Minibinder variants against the UPF0102 protein ENL23_02985

A phenylalanine in a target loop, directly after a proline, was the most distinctive residue of this site, with an arginine-rich helix alongside it. The target was the UPF0102 protein ENL23_02985 from unclassified Candidatus Bipolaricaulota, possibly just one domain of it, and the binder was a 67-residue miniprotein. Nothing was measured in the lab: all structures were modelled, and every outcome was computed from them.

Target sequence: MNRRERIGKEGERAACEYLHKEGYSLIERNWRCPFGEIDIIARDGDTLAFVEVKRRSRSGYGGAEGALTLHKQRRIVAAARMYLSQVESDLPVRFDLVAIEKGRLSLFKSAFELEDRCTPTL

Starting binder: MKYTIDAYYDKDKDTAKMILKKPNGKEVLKLERGKLPFKPGTYEMDLDEKKVKKLIEIMRDYAESLQ

In silico complex, binder last:
Amino acid sequence: MNRRERIGKEGERAACEYLHKEGYSLIERNWRCPFGEIDIIARDGDTLAFVEVKRRSRSGYGGAEGALTLHKQRRIVAAARMYLSQVESDLPVRFDLVAIEKGRLSLFKSAFELEDRCTPTL
Amino acid sequence: MKYTIDAYYDKDKDTAKMILKKPNGKEVLKLERGKLPFKPGTYEMDLDEKKVKKLIEIMRDYAESLQ
């Protein structure tokens, strides 16, 4: 296991512990499908949260700049839709981000939303 | 019923492929692109008719979102 893989796994485990302390109930880790993987799937009360764990770059700005690229968001949405089709969940869905900077974790609920490309708003 | 998605890179055609198949192996949907981000593998799913329709919709929407 190289250094990057080891750091990634440690960060994910820390994110799981952090989310547990925030009241989440962990369902899955590293759920894989053809579109990619979802780092963490968890419940926040009655909400099903798909959580991305991201380390901030050393040149990052705003600290809360947890925005993912549009392509990454689309991959996560497709993966989440596939998960939902398999488990038949009716729970409200949310996409969260856990950002890690120098060992410090921050949680951003609703970091992005499911985009409706057939009926654009505004 | 057990459907499969085969996702792989075809080196001869320099394309990524994602193929949904019925239990009998018949192709239901094939996505083939030079640039199709995906996770290689064979994915088995137990789907009824409603779930199959939903999966086809998801796969088509994903391919369209990348253009």

At the start, binder I5, M18 and Y43 surrounded target P34, while binder M18, I58, M59 and Y62 met target F35. The binder's helix ran along target H71, R74, R75, A78 and R81, and binder K51 formed a salt bridge with target E88. Substitutions below are all in the binder, each variant being made from the running best and compared with it.

L66F looked like a large improvement in predicted binding. Near the end of the binder helix, leucine had reached only target H71, whereas phenylalanine lay against both H71 and R74. A broad, flat ring probably suited the histidine ring and the long arginine side chain. Binder K39 also gained contact with target R32, and binder L55 with target M82. This became the running best.

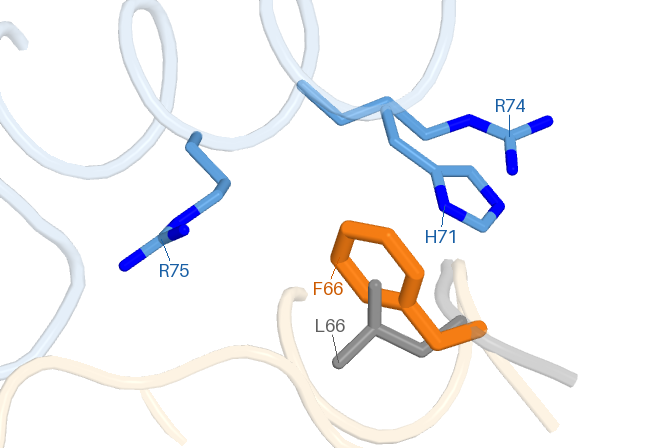
L66F near target H71, R74 and R75, with the old side chain gray, the new one orange and target residues blue. The close-ups each come from a single predicted structure, whose polar contacts are dashed; the text follows the consensus of the predictions, so the two can differ.

The predicted consequence of F38W+K54H+Y62M for complex formation was a large loss. Loop residue 38, previously marginal, now touched target F35, and helix residue 54 traded an unfavorable proximity to target R81 for contact with S85. Methionine at helix position 62 kept target F35 and A78 but gave up R75. Losing that aromatic ring may have outweighed the new contacts, though no substitution was isolated.

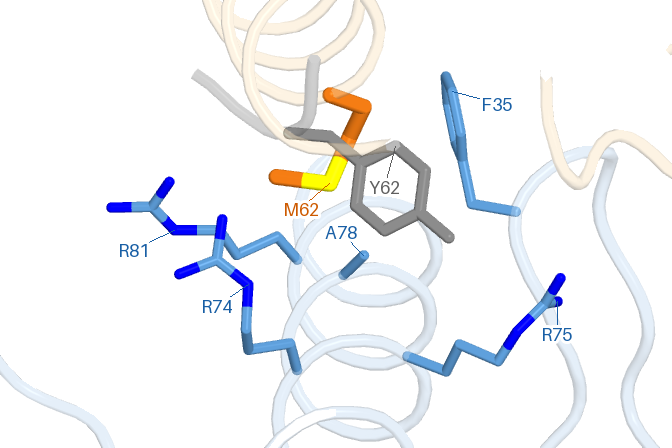
Y62M with target F35, R74, R75, A78 and R81.

K39I+Y43M, placed in the running best, left predicted binding about where it was. In the binder loop, isoleucine removed a positive charge near target R32, added contact with P34 and kept the backbone hydrogen bond to it. On the strand, methionine lost the tyrosine's hydrogen bond to the target C33 backbone but reached W31 and M82 as well as C33 and P34. Gains and losses may have cancelled, and the pair was not kept.

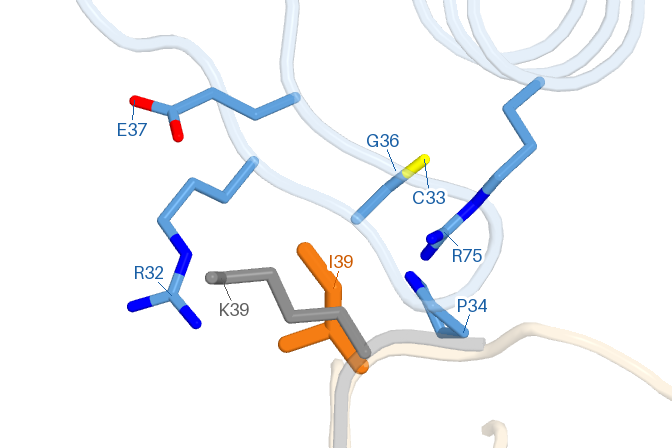
K39I beside the target stretch from R32 to E37, and R75.

Following S65Q+F66Y, the binder was predicted to bind more weakly. Glutamine on the helix touched target R74 and hydrogen-bonded to it, replacing a backbone hydrogen bond from serine, but tyrosine at 66 retained only H71. Binder M59 also lost target F35, and binder K39 lost target R32. The new polar contact apparently did not make up for the lost packing.

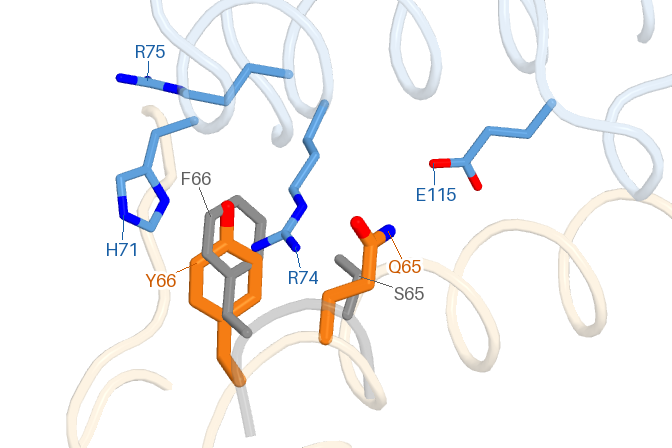
S65Q and F66Y with target H71, R74, R75 and E115.

Predicted affinity following M18W+Y62E fell sharply. The model could not place the binder reliably, so there were no new contacts to read. Strand residue M18 had touched target P34 and F35, and Y62 had touched target F35, R75 and A78. Extra bulk on one side of F35 and a charge on the other could each have spoiled its nonpolar surroundings.

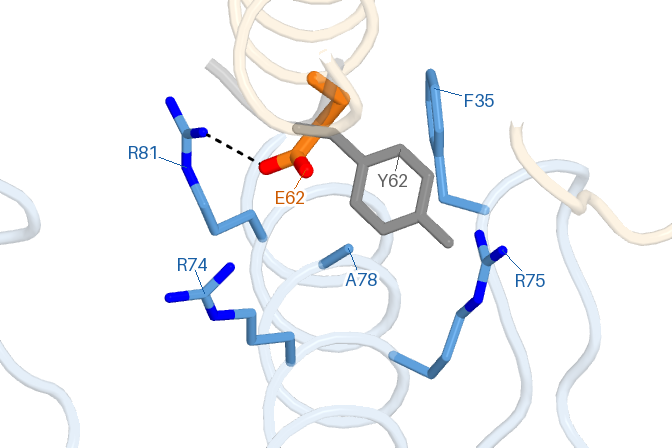
Y62E with target F35, R74, R75, A78 and R81.

Y62E+F66H looked like a large step backward in the prediction. Glutamate kept target F35 and A78 and formed a salt bridge with R81, but lost R75, while histidine at 66 made no lasting contact. Binder P37 also left target R75, and binder M45 and L47 picked up target Q86, suggesting a shifted fit. Charge pairing did not rescue a helix that had lost both large rings.

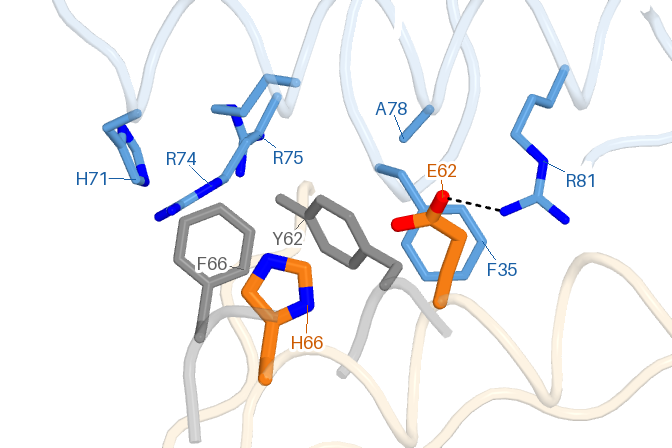
Y62E and F66H with target F35, H71, R74, R75, A78 and R81.

For F66Y alone, the computed consequence was a large loss. Tyrosine touched target H71 and hydrogen-bonded to its backbone but no longer covered R74, and binder Y43 lost its hydrogen bond to target C33. The added hydroxyl may have drawn the ring out of position. The contacts did not make clear why the loss had been milder alongside S65Q, although that glutamine had itself touched target R74.

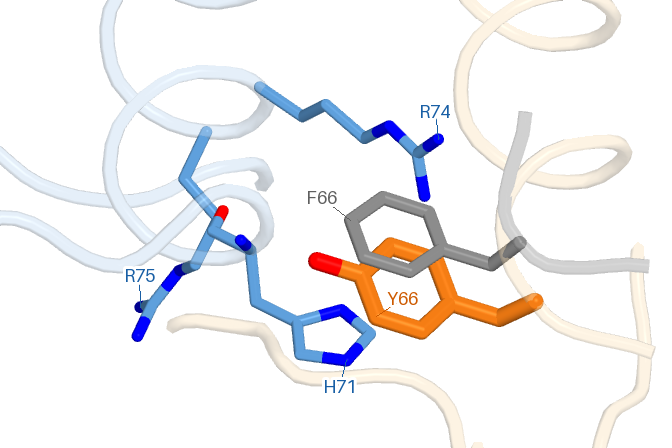
F66Y with target H71, R74 and R75.

K39Y+M45F+K51A shifted predicted binding unfavorably. Tyrosine at 39 kept the backbone bond to target P34 and contact with G36, but exchanged R32 for E37. Phenylalanine on the strand at 45 added target Q86 to M82. Alanine on the helix at 51 gave up the salt bridge with target E88 and a hydrogen bond to the Q86 backbone, a plausible cost that could not be separated from the rest.

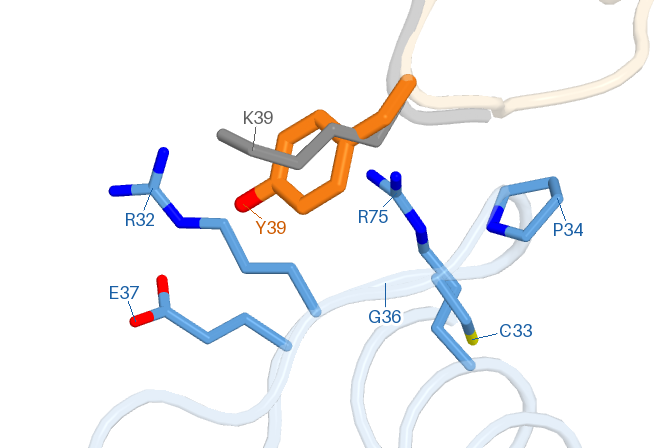
K39Y beside target R32 to E37, and R75.

Following K39F+L55N, the binder was expected to bind much more weakly. Phenylalanine kept the backbone bond and spread over target R32, P34, G36 and E37. Asparagine on the helix replaced leucine's contact with target M82 by a hydrogen bond to S85. Putting a polar group where leucine had met methionine was one likely cost, but the ring at 39 could also have contributed.

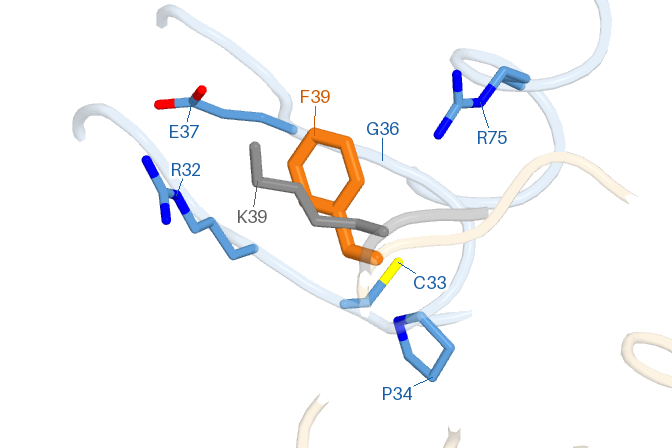
K39F beside target R32 to E37, and R75.

Computed affinity following I58A+S65R decreased greatly, and no dependable arrangement of the complex emerged. Helix residue I58 had rested against target F35 and R81, and S65 had hydrogen-bonded to target R74. Alanine could have left a hollow beside F35, and arginine would have brought a like charge toward R74.

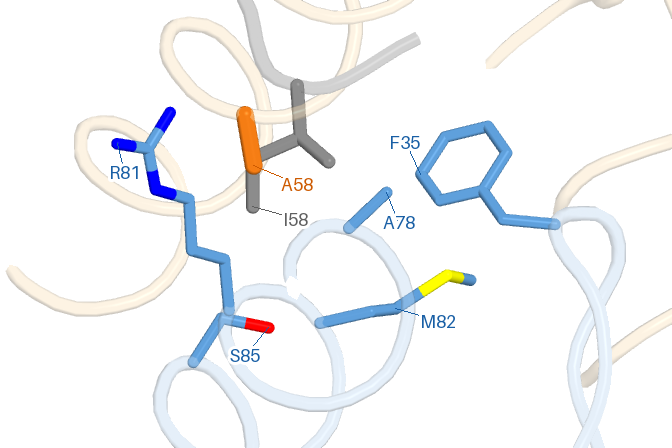
I58A with target F35, A78, R81, M82 and S85.

Y43L looked like a large step backward for predicted binding. Tyrosine had covered target C33 and P34 and hydrogen-bonded to the C33 backbone; with leucine, the model found no convincing placement. Since methionine had been tolerated alongside K39I, the shorter, branched shape of leucine seemed a likelier problem than the missing hydroxyl.

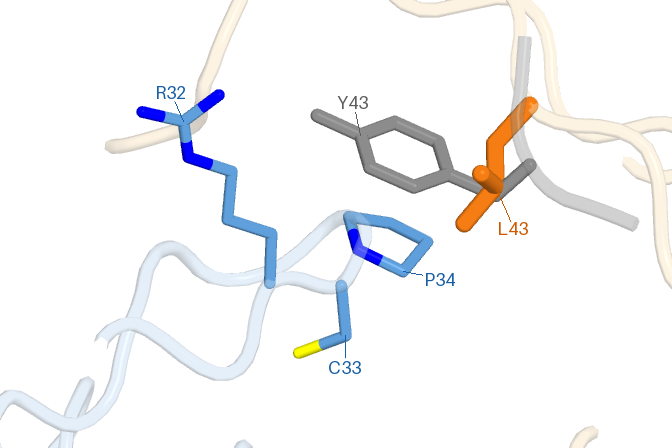
Y43L with target R32, C33 and P34.

The predicted consequence of F66E was a large loss. Glutamate hydrogen-bonded to target H71 but gave up the ring's packing against H71 and R74, with no salt bridge to the arginine. Binder K39 and Y43 also loosened their hold on target R32 and C33. This spot appeared to favor nonpolar surface over complementary charge.

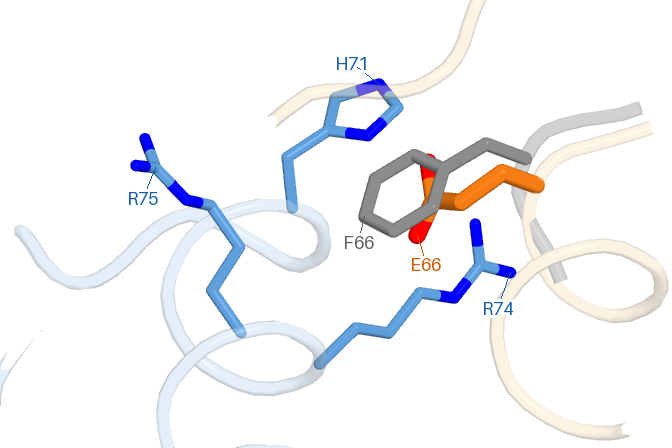
F66E with target H71, R74 and R75.

S65G moved predicted binding in an unfavorable direction. The backbone hydrogen bond with target R74 disappeared, and glycine only grazed that residue. Its flexibility may have loosened the end of the helix that carried binder F66.

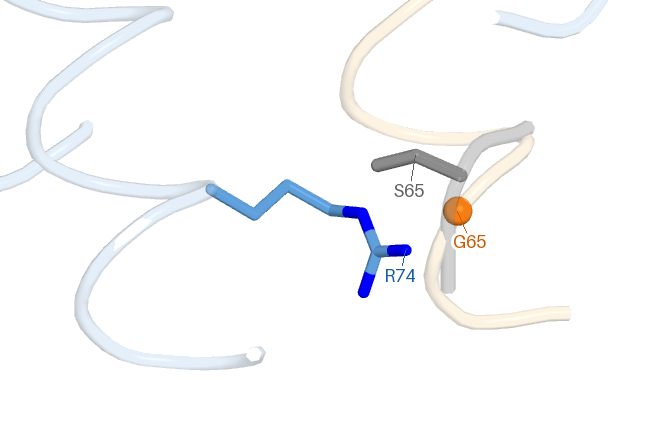
S65G with target R74.

Following Y43F+M45V+D46E, all on one strand, the binder was predicted to bind more strongly. Phenylalanine still covered target C33 and P34 without the hydrogen bond, showing that bond to be dispensable here. Valine added target Q86 to M82, and residue 46 had no lasting target contact before or after. The credit could not be divided, and all three substitutions entered the running best.

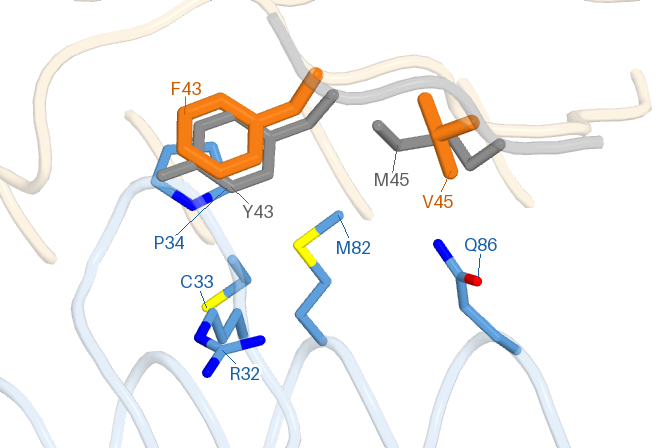
Y43F and M45V with target R32, C33, P34, M82 and Q86.

Predicted affinity decreased following F43H. Histidine touched target C33 and P34 just as phenylalanine had, so the contacts did not explain the drop. A smaller, more polar ring may simply have been a poorer partner for cysteine and proline.

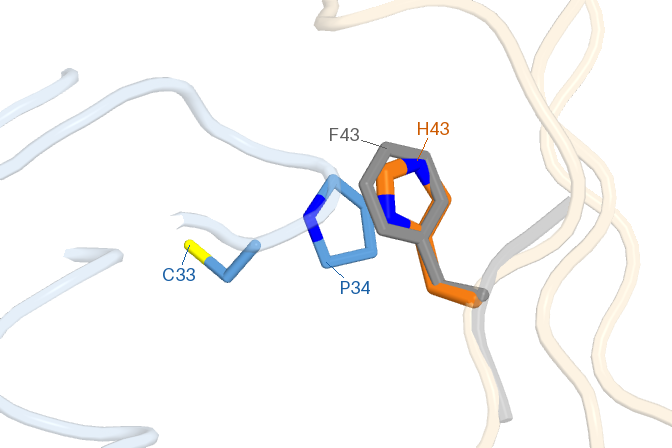
F43H with target C33 and P34.

F38V+K39M looked like an improvement in the prediction. Loop residue 38 remained at the fringe of target P34 and R75. Methionine at 39 kept the backbone bond and the contacts with target R32 and G36, added P34, and removed the like charge near R32, while binder M18 lost target P34. Charge relief may have helped, but isoleucine had offered it too with no net gain alongside Y43M, so the cause stayed open. Both substitutions were carried forward.

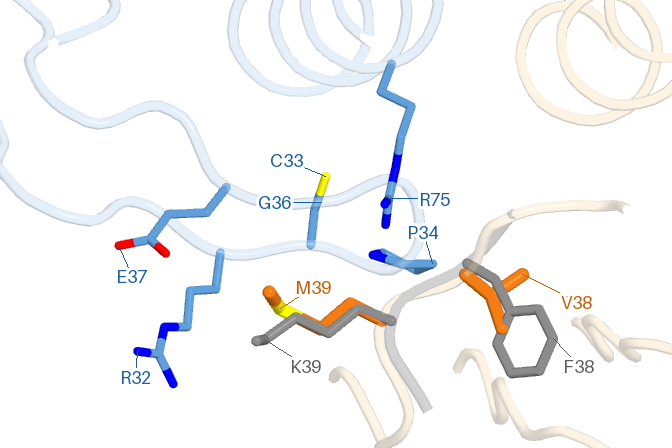
F38V and K39M beside target R32 to E37, and R75.

The computed consequence of A7N+F43H+L47V was a large loss. Asparagine at strand position 7 hydrogen-bonded to the backbone of target P34, which alanine had only brushed. Histidine kept target P34 but lost R32 and C33, and strand residue 47 lost its faint contact with target Q86. Binder M39 also left target R32, and a salt bridge from binder E57 to target R81 disappeared. F43H had been unfavorable alone and probably accounted for part of this.

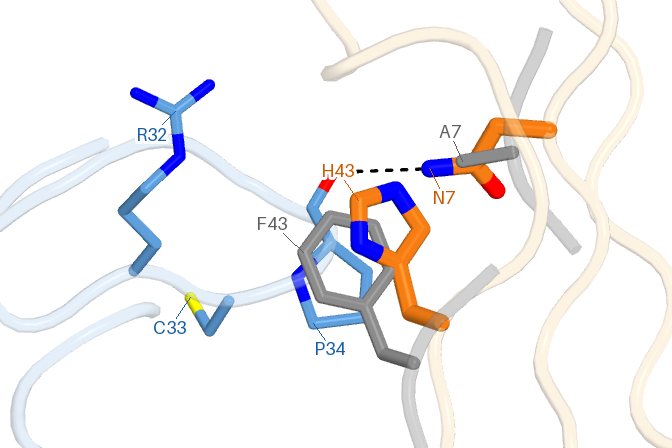
A7N and F43H with target R32, C33 and P34.

The best design overall carried F38V+K39M+Y43F+M45V+D46E+L66F. It was predicted to bind far better than the start, with a confidently modelled interface.

Final binder: MKYTIDAYYDKDKDTAKMILKKPNGKEVLKLERGKLPVMPGTFEVELDEKKVKKLIEIMRDYAESFQ

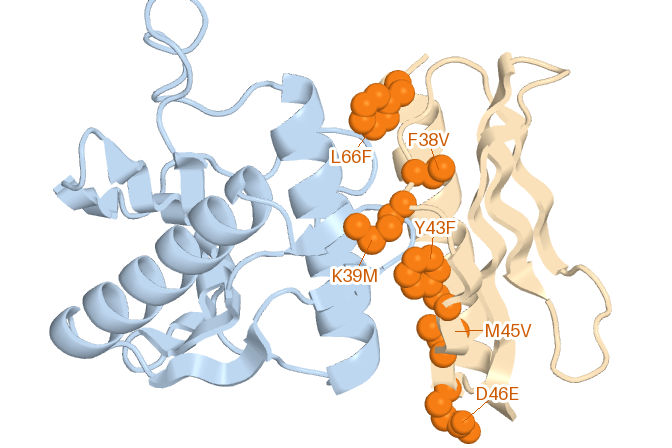
The whole final complex, with the target pale blue, the binder pale orange and side chains that differ from the start as orange spheres.

The predictions favored nonpolar cover for target P34 and F35, supplied by binder I5, M18, F43, I58, M59 and Y62. At binder 43 they favored a six-membered aromatic ring over leucine or histidine. At binder 39, methionine lay against target R32 and kept the backbone bond to P34, although its benefit was seen only together with F38V. The clearest single preference was phenylalanine at binder 66, across target H71 and R74, with serine rather than glycine before it.

Around that core, the favored design kept binder L55 against target M82, binder E57 and D61 paired with target R81, and binder K51 paired with target E88. Variants that replaced binder L55, I58 or Y62 all fared much worse, though always with other substitutions present. Above all, the predictions argued against trading nonpolar packing for a new hydrogen bond or charge, even beside the target's arginines.